How does a small protein grip a surface where greasy side chains, exposed backbone and charged groups sit side by side? That is the problem posed by this site on 4-hydroxybenzoyl-CoA thioesterase from Betaproteobacteria. Every structure here is a model, so every effect on binding is a prediction rather than a measurement.

The target: MTRQVIYTVRVEFGDCDPAGIVWFPNFFRWIDAASRHFFAERGVPRWEETAQTLGVIGTPLVDTHTRFVKSASYGDTLAIAVAIPEWRDKSFLQTYRVKRGDDLILECEEVRIFAAKREGGGIRAVPIPPEIRQLCE

The starting minibinder, 70 residues long and our first running best: GVEEIKEDYKDLYKEYLIDEKGYTEEEAEEYVSKLKFYYYFEYGPEYDSVLVFIYDENGNLVAAQNFRLN

Structure prediction before any mutation:
């Protein structure tokens, strides 16, 4: 059974176009926040702390696919169900289902990697720390 | 800044393509050189951030991610 965490968003006036429909980019801002929320709810420390303890600075996204089903509007409450159904060596699959009540709004599938700072600048993919994976399974 | 984010992302994505998608170095470099980057900045009371949208040459969304700037 894949662990699922719910991230809840209330759609505010500022999230929308003049017709009250969610402006497209805001879904991705919420999905990125939902990704971080998953790790927090599983007990993974903030990336500022893991950078010091494990060398991990975050989980950059390297691939995404989103299927839009319905629009969302000012005043909606969205529940974003987040899961990690697949773990690889340095990357993982993170999935999102966004619902308003029983209505599916969108589905998103992301490939993310665990990243560390390089000596001399830049960033590099690193093997997923076993302790992080154990918390999130 | 955004130029550092772009270069870091391109390096990371090349690594992913080589390691997991079987690209050669040359194929990965050619692919990432064609990516289009779009930036939506947000200036907040605690820090600034940028939402980055990345599209391939065919207009498909490859990534959308928020980065803290300060």
């Amino acid at each position: 059974m894949t662990r699922q965490v719910i991230y809840t968003v209330r759609v505010e006036f500022g999230d929308c176009d003049p017709a009250g429909i969610v402006w497209f980019p805001n879904f991705f801002r919420w999905i990125d926040a939902a990704s971080r929320h998953f790790f927090a709810e599983r007990g993974v420390p903030r990336w500022e702390e893991t950078a010091q303890t494990l060398g991990v600075i975050g989980t950059p996204l390297v691939d995404t696919h989103t299927r839009f089903v319905k629009s969302a509007s000012y005043g909606d409450t969205l529940a974003i169900a987040v899961a990690i159904p697949e773990w690889r060596d340095k990357s993982f699959l993170q999935t999102y289902r966004v619902k308003r009540g029983d209505d599916l709004i969108l589905e998103c599938e992301e490939v993310r990697i665990f990243a560390a700072k390089r000596e001399g600048g830049g960033i590099r993919a690193v093997p997923i720390p076993p302790e992080i994976r154990q918390l999130c399974e | 800044g955004v130029e550092e984010i772009k270069e870091d992302y391109k390096d990371l994505y090349k690594e992913y393509l080589i390691d997991e998608k079987g690209y050669t170095e040359e194929e990965a470099e050619e692919y990432v050189s064609k990516l289009k980057f779009y930036y939506y900045f947000e200036y907040g009371p605690e820090y600034d951030s940028v939402l980055v949208f990345i599209y391939d040459e065919n207009g498909n969304l490859v990534a959308a991610q928020n980065f803290r700037l300060n």

Round 1 tries E20A in the binder's first helix, where Glu20 forms a salt bridge with target Arg88 and a hydrogen bond with Ser91. The mutation likely makes a much looser binder than the running best, and no reliable complex emerges. Alanine presumably leaves this end of the helix without its charged tether.

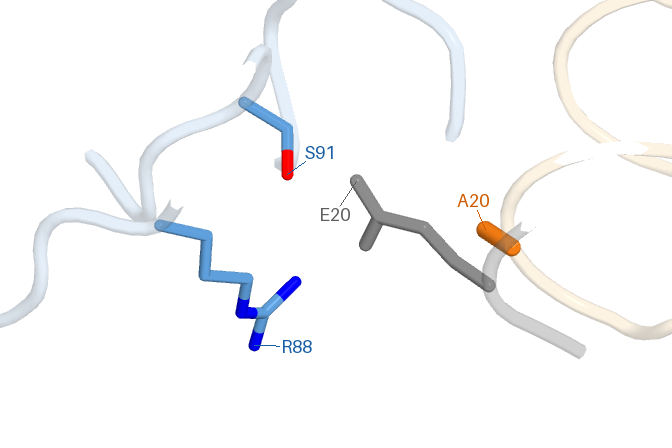
E20A beside target Arg88 and Ser91, with the old side chain gray, the new one orange and target residues blue. The close-ups each come from a single predicted structure, whose polar contacts are dashed; a bond that most other predictions lack is treated as absent in the text.

Round 2, Y9P, replaces a tyrosine on the same helix that hydrogen-bonds to the backbone of target Leu61. Set against the running best, the variant is predicted to be far weaker, with no dependable placement. Proline cannot donate that bond and may also distort the helix.

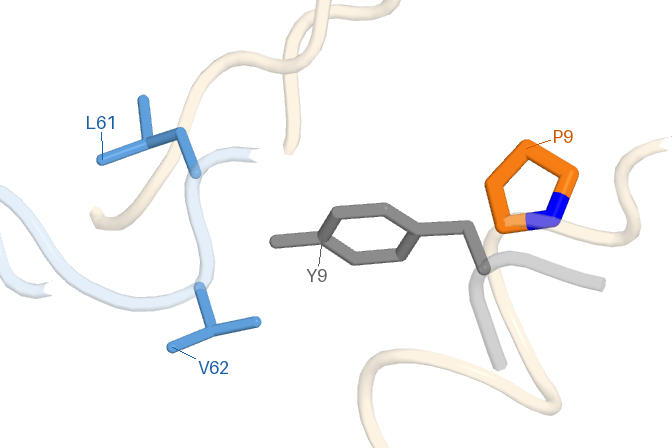
Y9P near target Leu61 and Val62.

Round 3 moves to the binder's third strand with Q65R. Gln65 rests against target Pro60 and hydrogen-bonds to the backbone of target Leu61. The model says binding likely drops sharply, and the docking becomes uncertain. Arginine is probably too long, or too charged, to copy glutamine's fit.

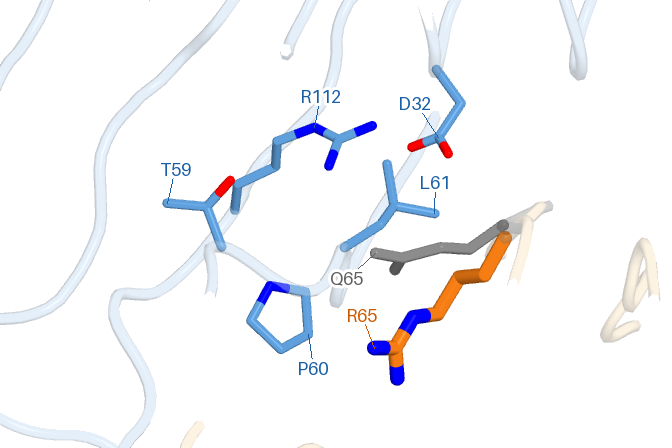
Q65R among target Asp32, Pro60, Leu61 and Arg112.

Round 4 tests E15Y. On the binder's helix, Glu15 lies against target Arg124 and Ala125, bonding to the latter's backbone. The mutation likely makes a tighter binder and is carried forward. Tyr15 leans on Arg124, and the helix trades some contacts for others, gaining salt bridges from Asp11 to target Arg124 and from Glu20 to target Lys90. An aromatic face against arginine may seat the whole helix better.

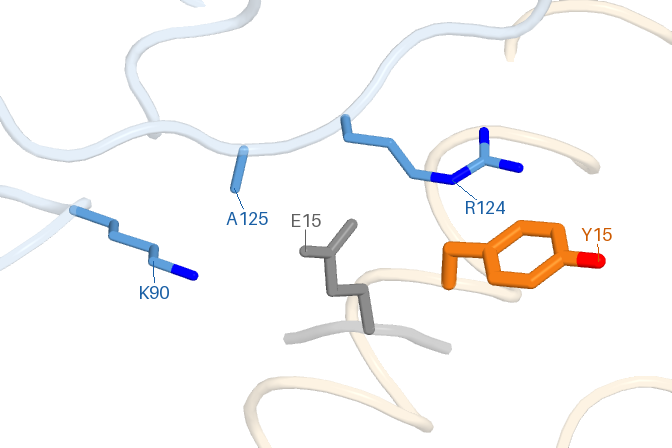
E15Y with target Lys90, Arg124 and Ala125.

Round 5, Y9K, revisits the binder tyrosine that bonds to the backbone of target Leu61. The variant is modelled as far weaker than the running best, without a convincing binding mode. Lysine suits helices, so proline's earlier showing probably reflects more than helix damage: the ring and its hydroxyl seem to matter.

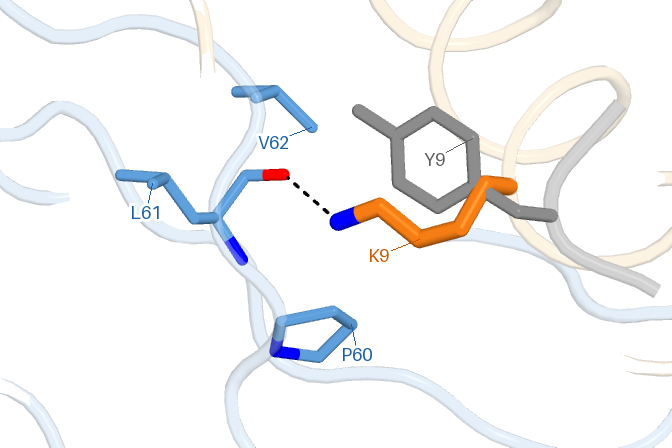
Y9K beside target Pro60, Leu61 and Val62.

Round 6 tries L12W on the helix, where Leu12 nestles among target Pro60, Ile113, Ile123 and Arg124. According to the model, binding likely falls steeply. No trustworthy arrangement appears, which suggests that tryptophan overfills the space.

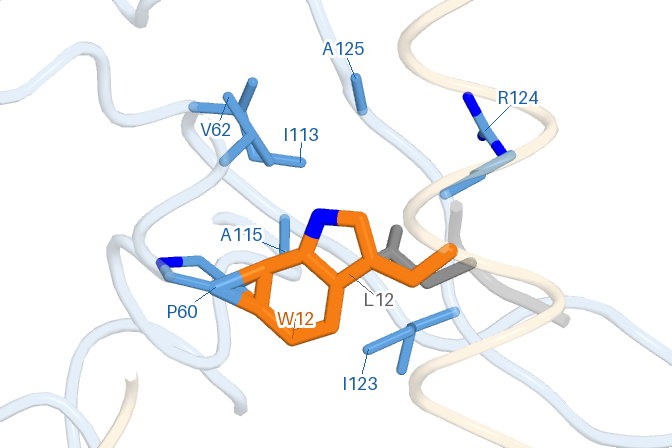
L12W among target Pro60, Ile113, Ile123 and Arg124.

Round 7, L61K, changes the binder's own Leu61, a loop residue touching target Phe28 and Thr64. This likely makes a far looser binder, and the model cannot place it with confidence. Holding a charge against that largely nonpolar spot is plausibly costly.

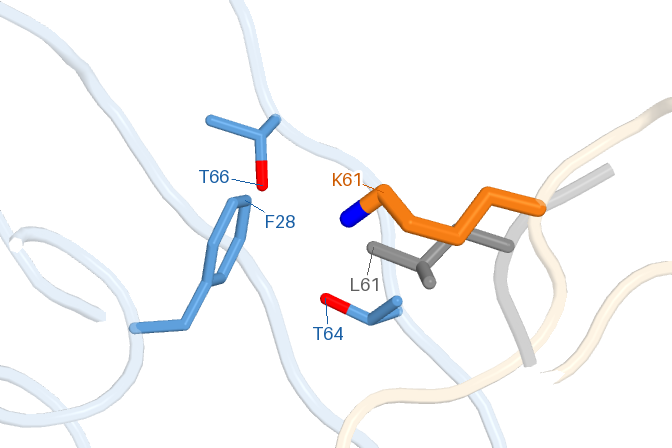
L61K near target Phe28, Thr64 and Thr66.

Round 8 brings A63S to the third strand, where Ala63 contacts target Leu61. The variant is predicted to be equivalent to the running best and is not kept. Ser63 retains the contact and adds a hydrogen bond to that leucine's backbone, perhaps only repaying the cost of taking a hydroxyl out of water.

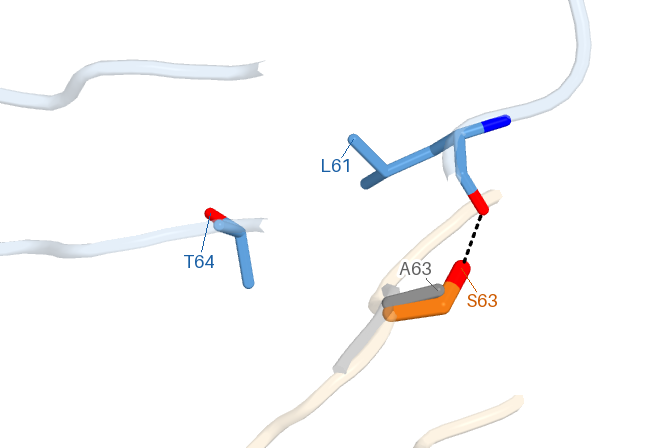
A63S beside target Leu61 and Thr64.

Round 9, Y40F, removes the hydroxyl from a first-strand tyrosine lying against target Trp23 and Pro25. The model indicates no likely effect on binding, so tyrosine stays. Phenylalanine touches both partners too, implying that the ring does the work.

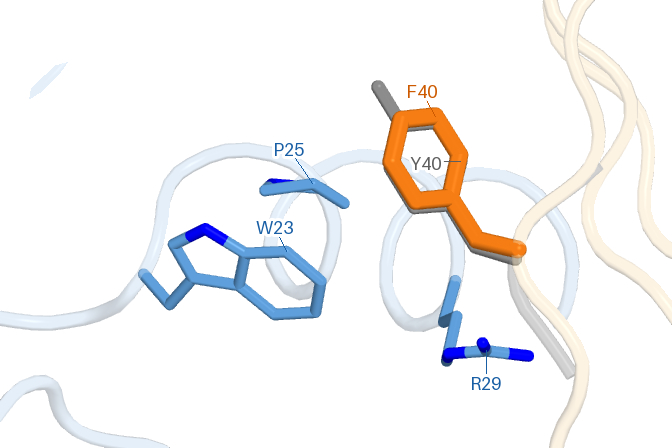
Y40F with target Trp23, Pro25 and Arg29.

Round 10 tests V62I. Binder Val62, on the third strand, pairs backbone to backbone with target Asp63 and Thr64. The mutation likely makes a tighter binder and joins E15Y in the running best. Ile62 pairs with Asp63 and gains no partner, so the contacts do not explain the improvement.

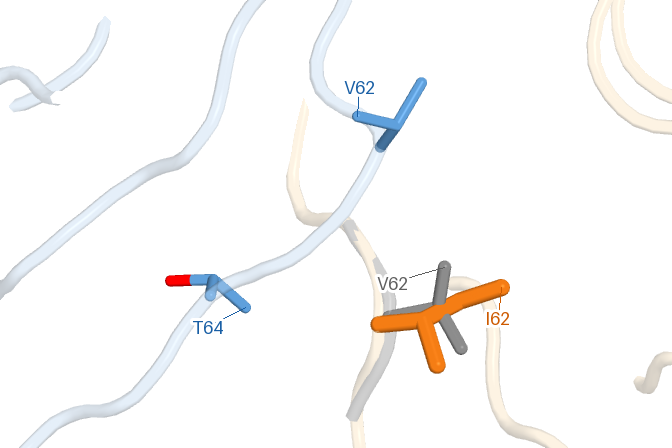
V62I opposite target Val62 and Thr64.

Round 11, Y15E, puts glutamate back where the binder's tyrosine leans on target Arg124. Against the running best, this is predicted to be a much weaker binder. Glu15 forms a salt bridge with target Arg118 and bonds to the Ala125 backbone, but binder Tyr16 loses target Ile113 and binder Glu20 loses target Lys90. The new polar contacts apparently cannot replace the arrangement that tyrosine supports.

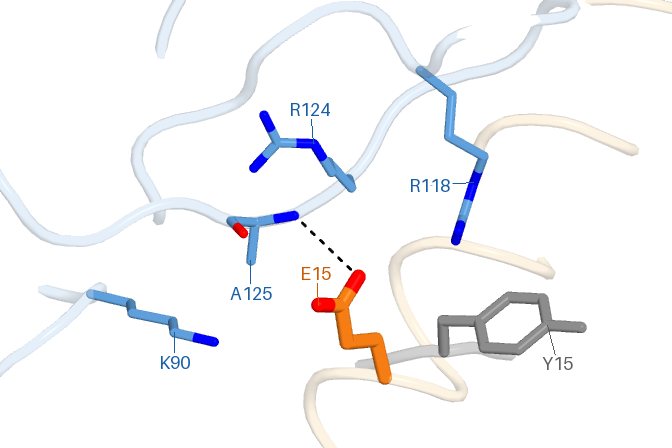
Y15E among target Lys90, Arg118, Arg124 and Ala125.

Round 12 tries F53V on the second strand, where Phe53 meets target Phe24, Pro25 and Phe28. From what the model says, binding is likely greatly diminished. Val53 makes no lasting contact with the target, probably because it is too short to reach this hydrophobic patch.

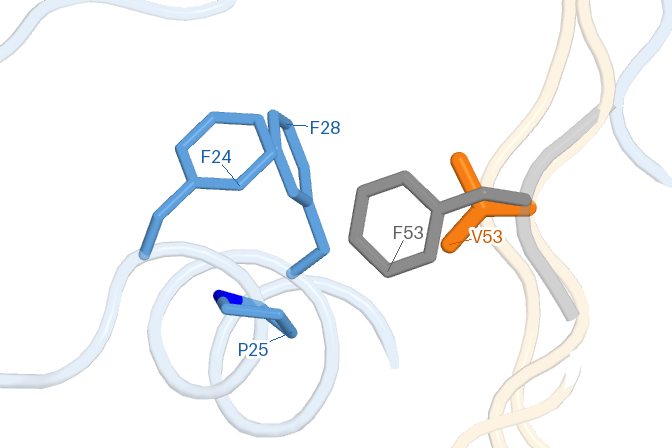
F53V facing target Phe24, Pro25 and Phe28.

Round 13, N66E, alters a third-strand asparagine whose backbone bonds to target Asp32. The binder is likely neither tighter nor looser, and Asn66 stays. Glu66 keeps that bond and adds a salt bridge with target Arg29, whose value may be offset by competition from water.

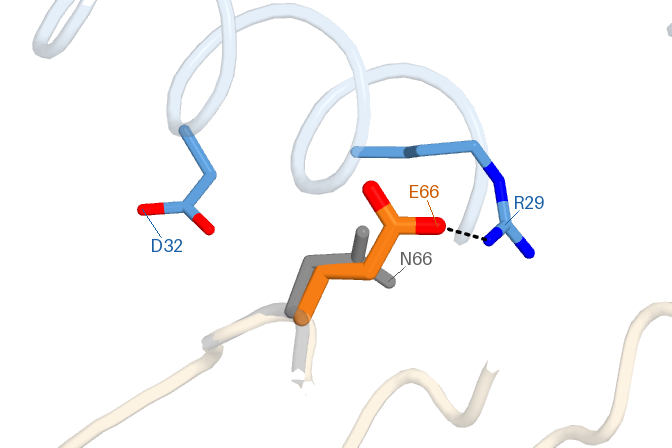
N66E beside target Arg29 and Asp32.

Round 14 tests E20D on the helix glutamate now paired with target Lys90. The variant is expected to be weaker than the running best. Asp20 only grazes the lysine, suggesting that the charge needs glutamate's extra carbon to reach its partner.

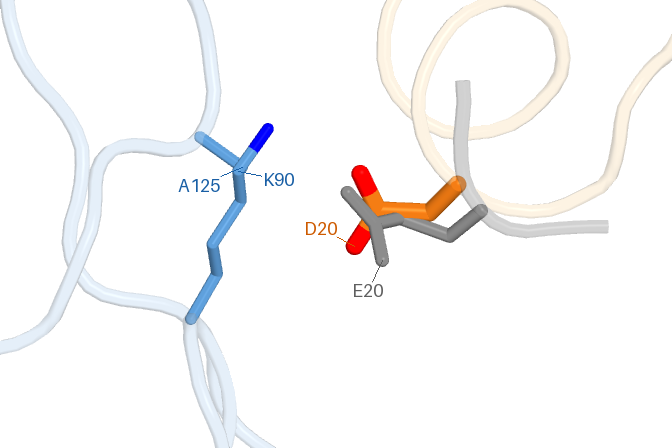
E20D with target Lys90 and Ala125.

Round 15, A64M, enlarges a third-strand alanine that touches target Phe28. The model says this likely diminishes binding. Met64 reaches both Phe28 and target Leu61, but binder Leu61 loses Phe28 and binder Gln65 loses its hold on target Leu61. Methionine seems to win its contacts by crowding out its neighbors.

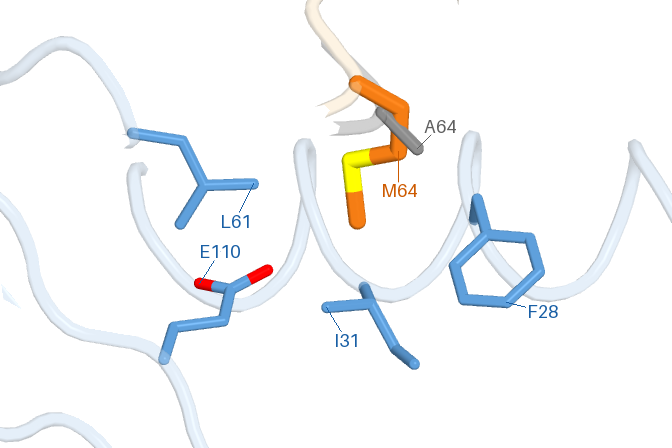
A64M among target Phe28, Ile31, Leu61 and Glu110.

Round 16 tries F53M, returning to the binder ring that meets target Phe24, Pro25 and Phe28. The mutation likely makes a tighter binder and is carried forward. Met53 keeps all those partners, while binder Tyr40 gains a backbone hydrogen bond to target Arg29. Taken with valine, this suggests that the patch needs nonpolar reach, and that a flexible chain may settle in better than a ring.

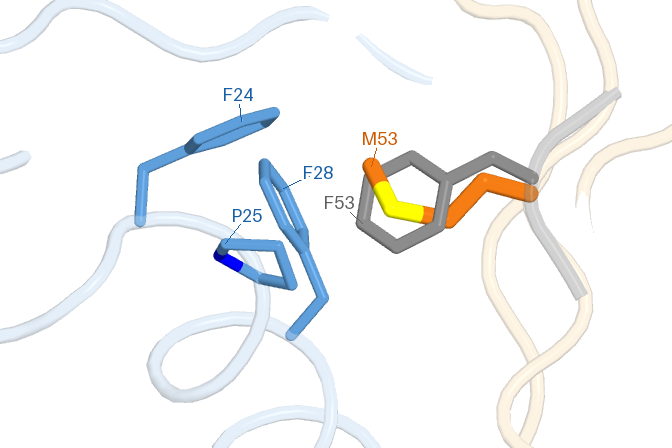
F53M facing target Phe24, Pro25 and Phe28.

Round 17 applies Y15E to this new background, where binder Tyr15 still rests on target Arg124. The variant is predicted to be far weaker than the running best. Glu15 bonds to the backbone of target Ala125, but the salt bridges to target Arg124 and Lys90 disappear. Again, tyrosine appears to organize contacts beyond its own.

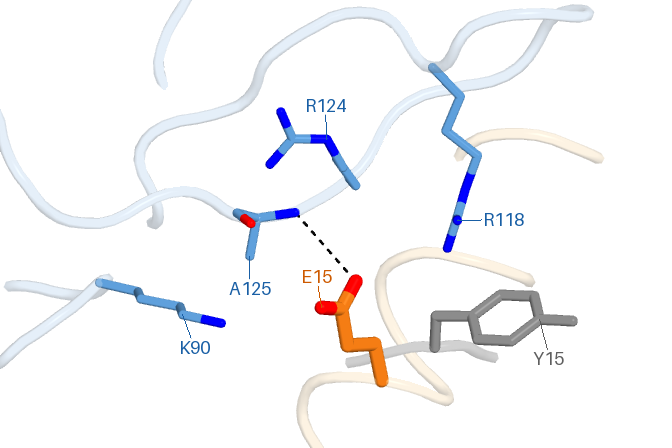
Y15E with target Lys90, Arg118, Arg124 and Ala125.

Round 18, Y16L, changes a helix tyrosine spanning target Val62 and Ile113. By the model's account, binding likely suffers greatly. Leu16 holds only Val62, and although binder Tyr15 picks up target Arg118, binder Asp11 loses its salt bridge with target Arg124. Leucine probably covers too little of this surface to keep the helix in position.

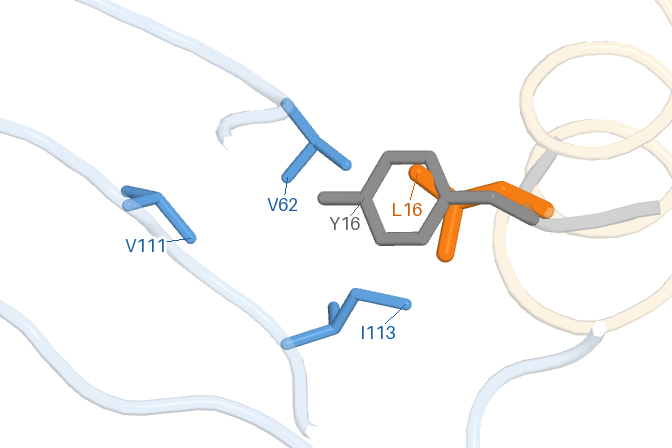
Y16L beside target Val62, Val111 and Ile113.

The best design overall is E15Y/F53M/V62I, predicted to bind far better than the start, with a confidently modelled interface.

Its sequence: GVEEIKEDYKDLYKYYLIDEKGYTEEEAEEYVSKLKFYYYFEYGPEYDSVLVMIYDENGNLIAAQNFRLN

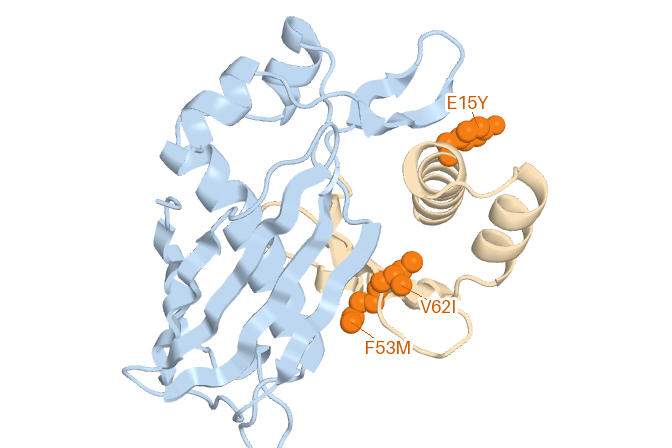
The final complex, with the target pale blue, the binder pale orange and the side chains changed by E15Y/F53M/V62I as orange spheres.

So what does this target want? Along the binder's helix, the predictions favor Tyr9 to bond with the target backbone, a medium-sized Leu12, Tyr15 against target Arg124, a broad Tyr16 across target Val62 and Ile113, and a full-length Glu20 to reach target Lys90. On the binder's sheet and adjoining loop, they favor a long, flexible Met53 and a nonpolar Leu61 around target Phe28, isoleucine at the strand-pairing position 62, a small Ala64, and Gln65 to bond with the target backbone.

Binder position 40 accepts either ring tested, and extra polar contacts at 63 and 66 bring no predicted gain. The models advise against shortening the side chains at 16, 20 and 53, adding bulk at 12 or 64, placing proline at 9 or glutamate at 15, and introducing positive residues at 9, 61 or 65.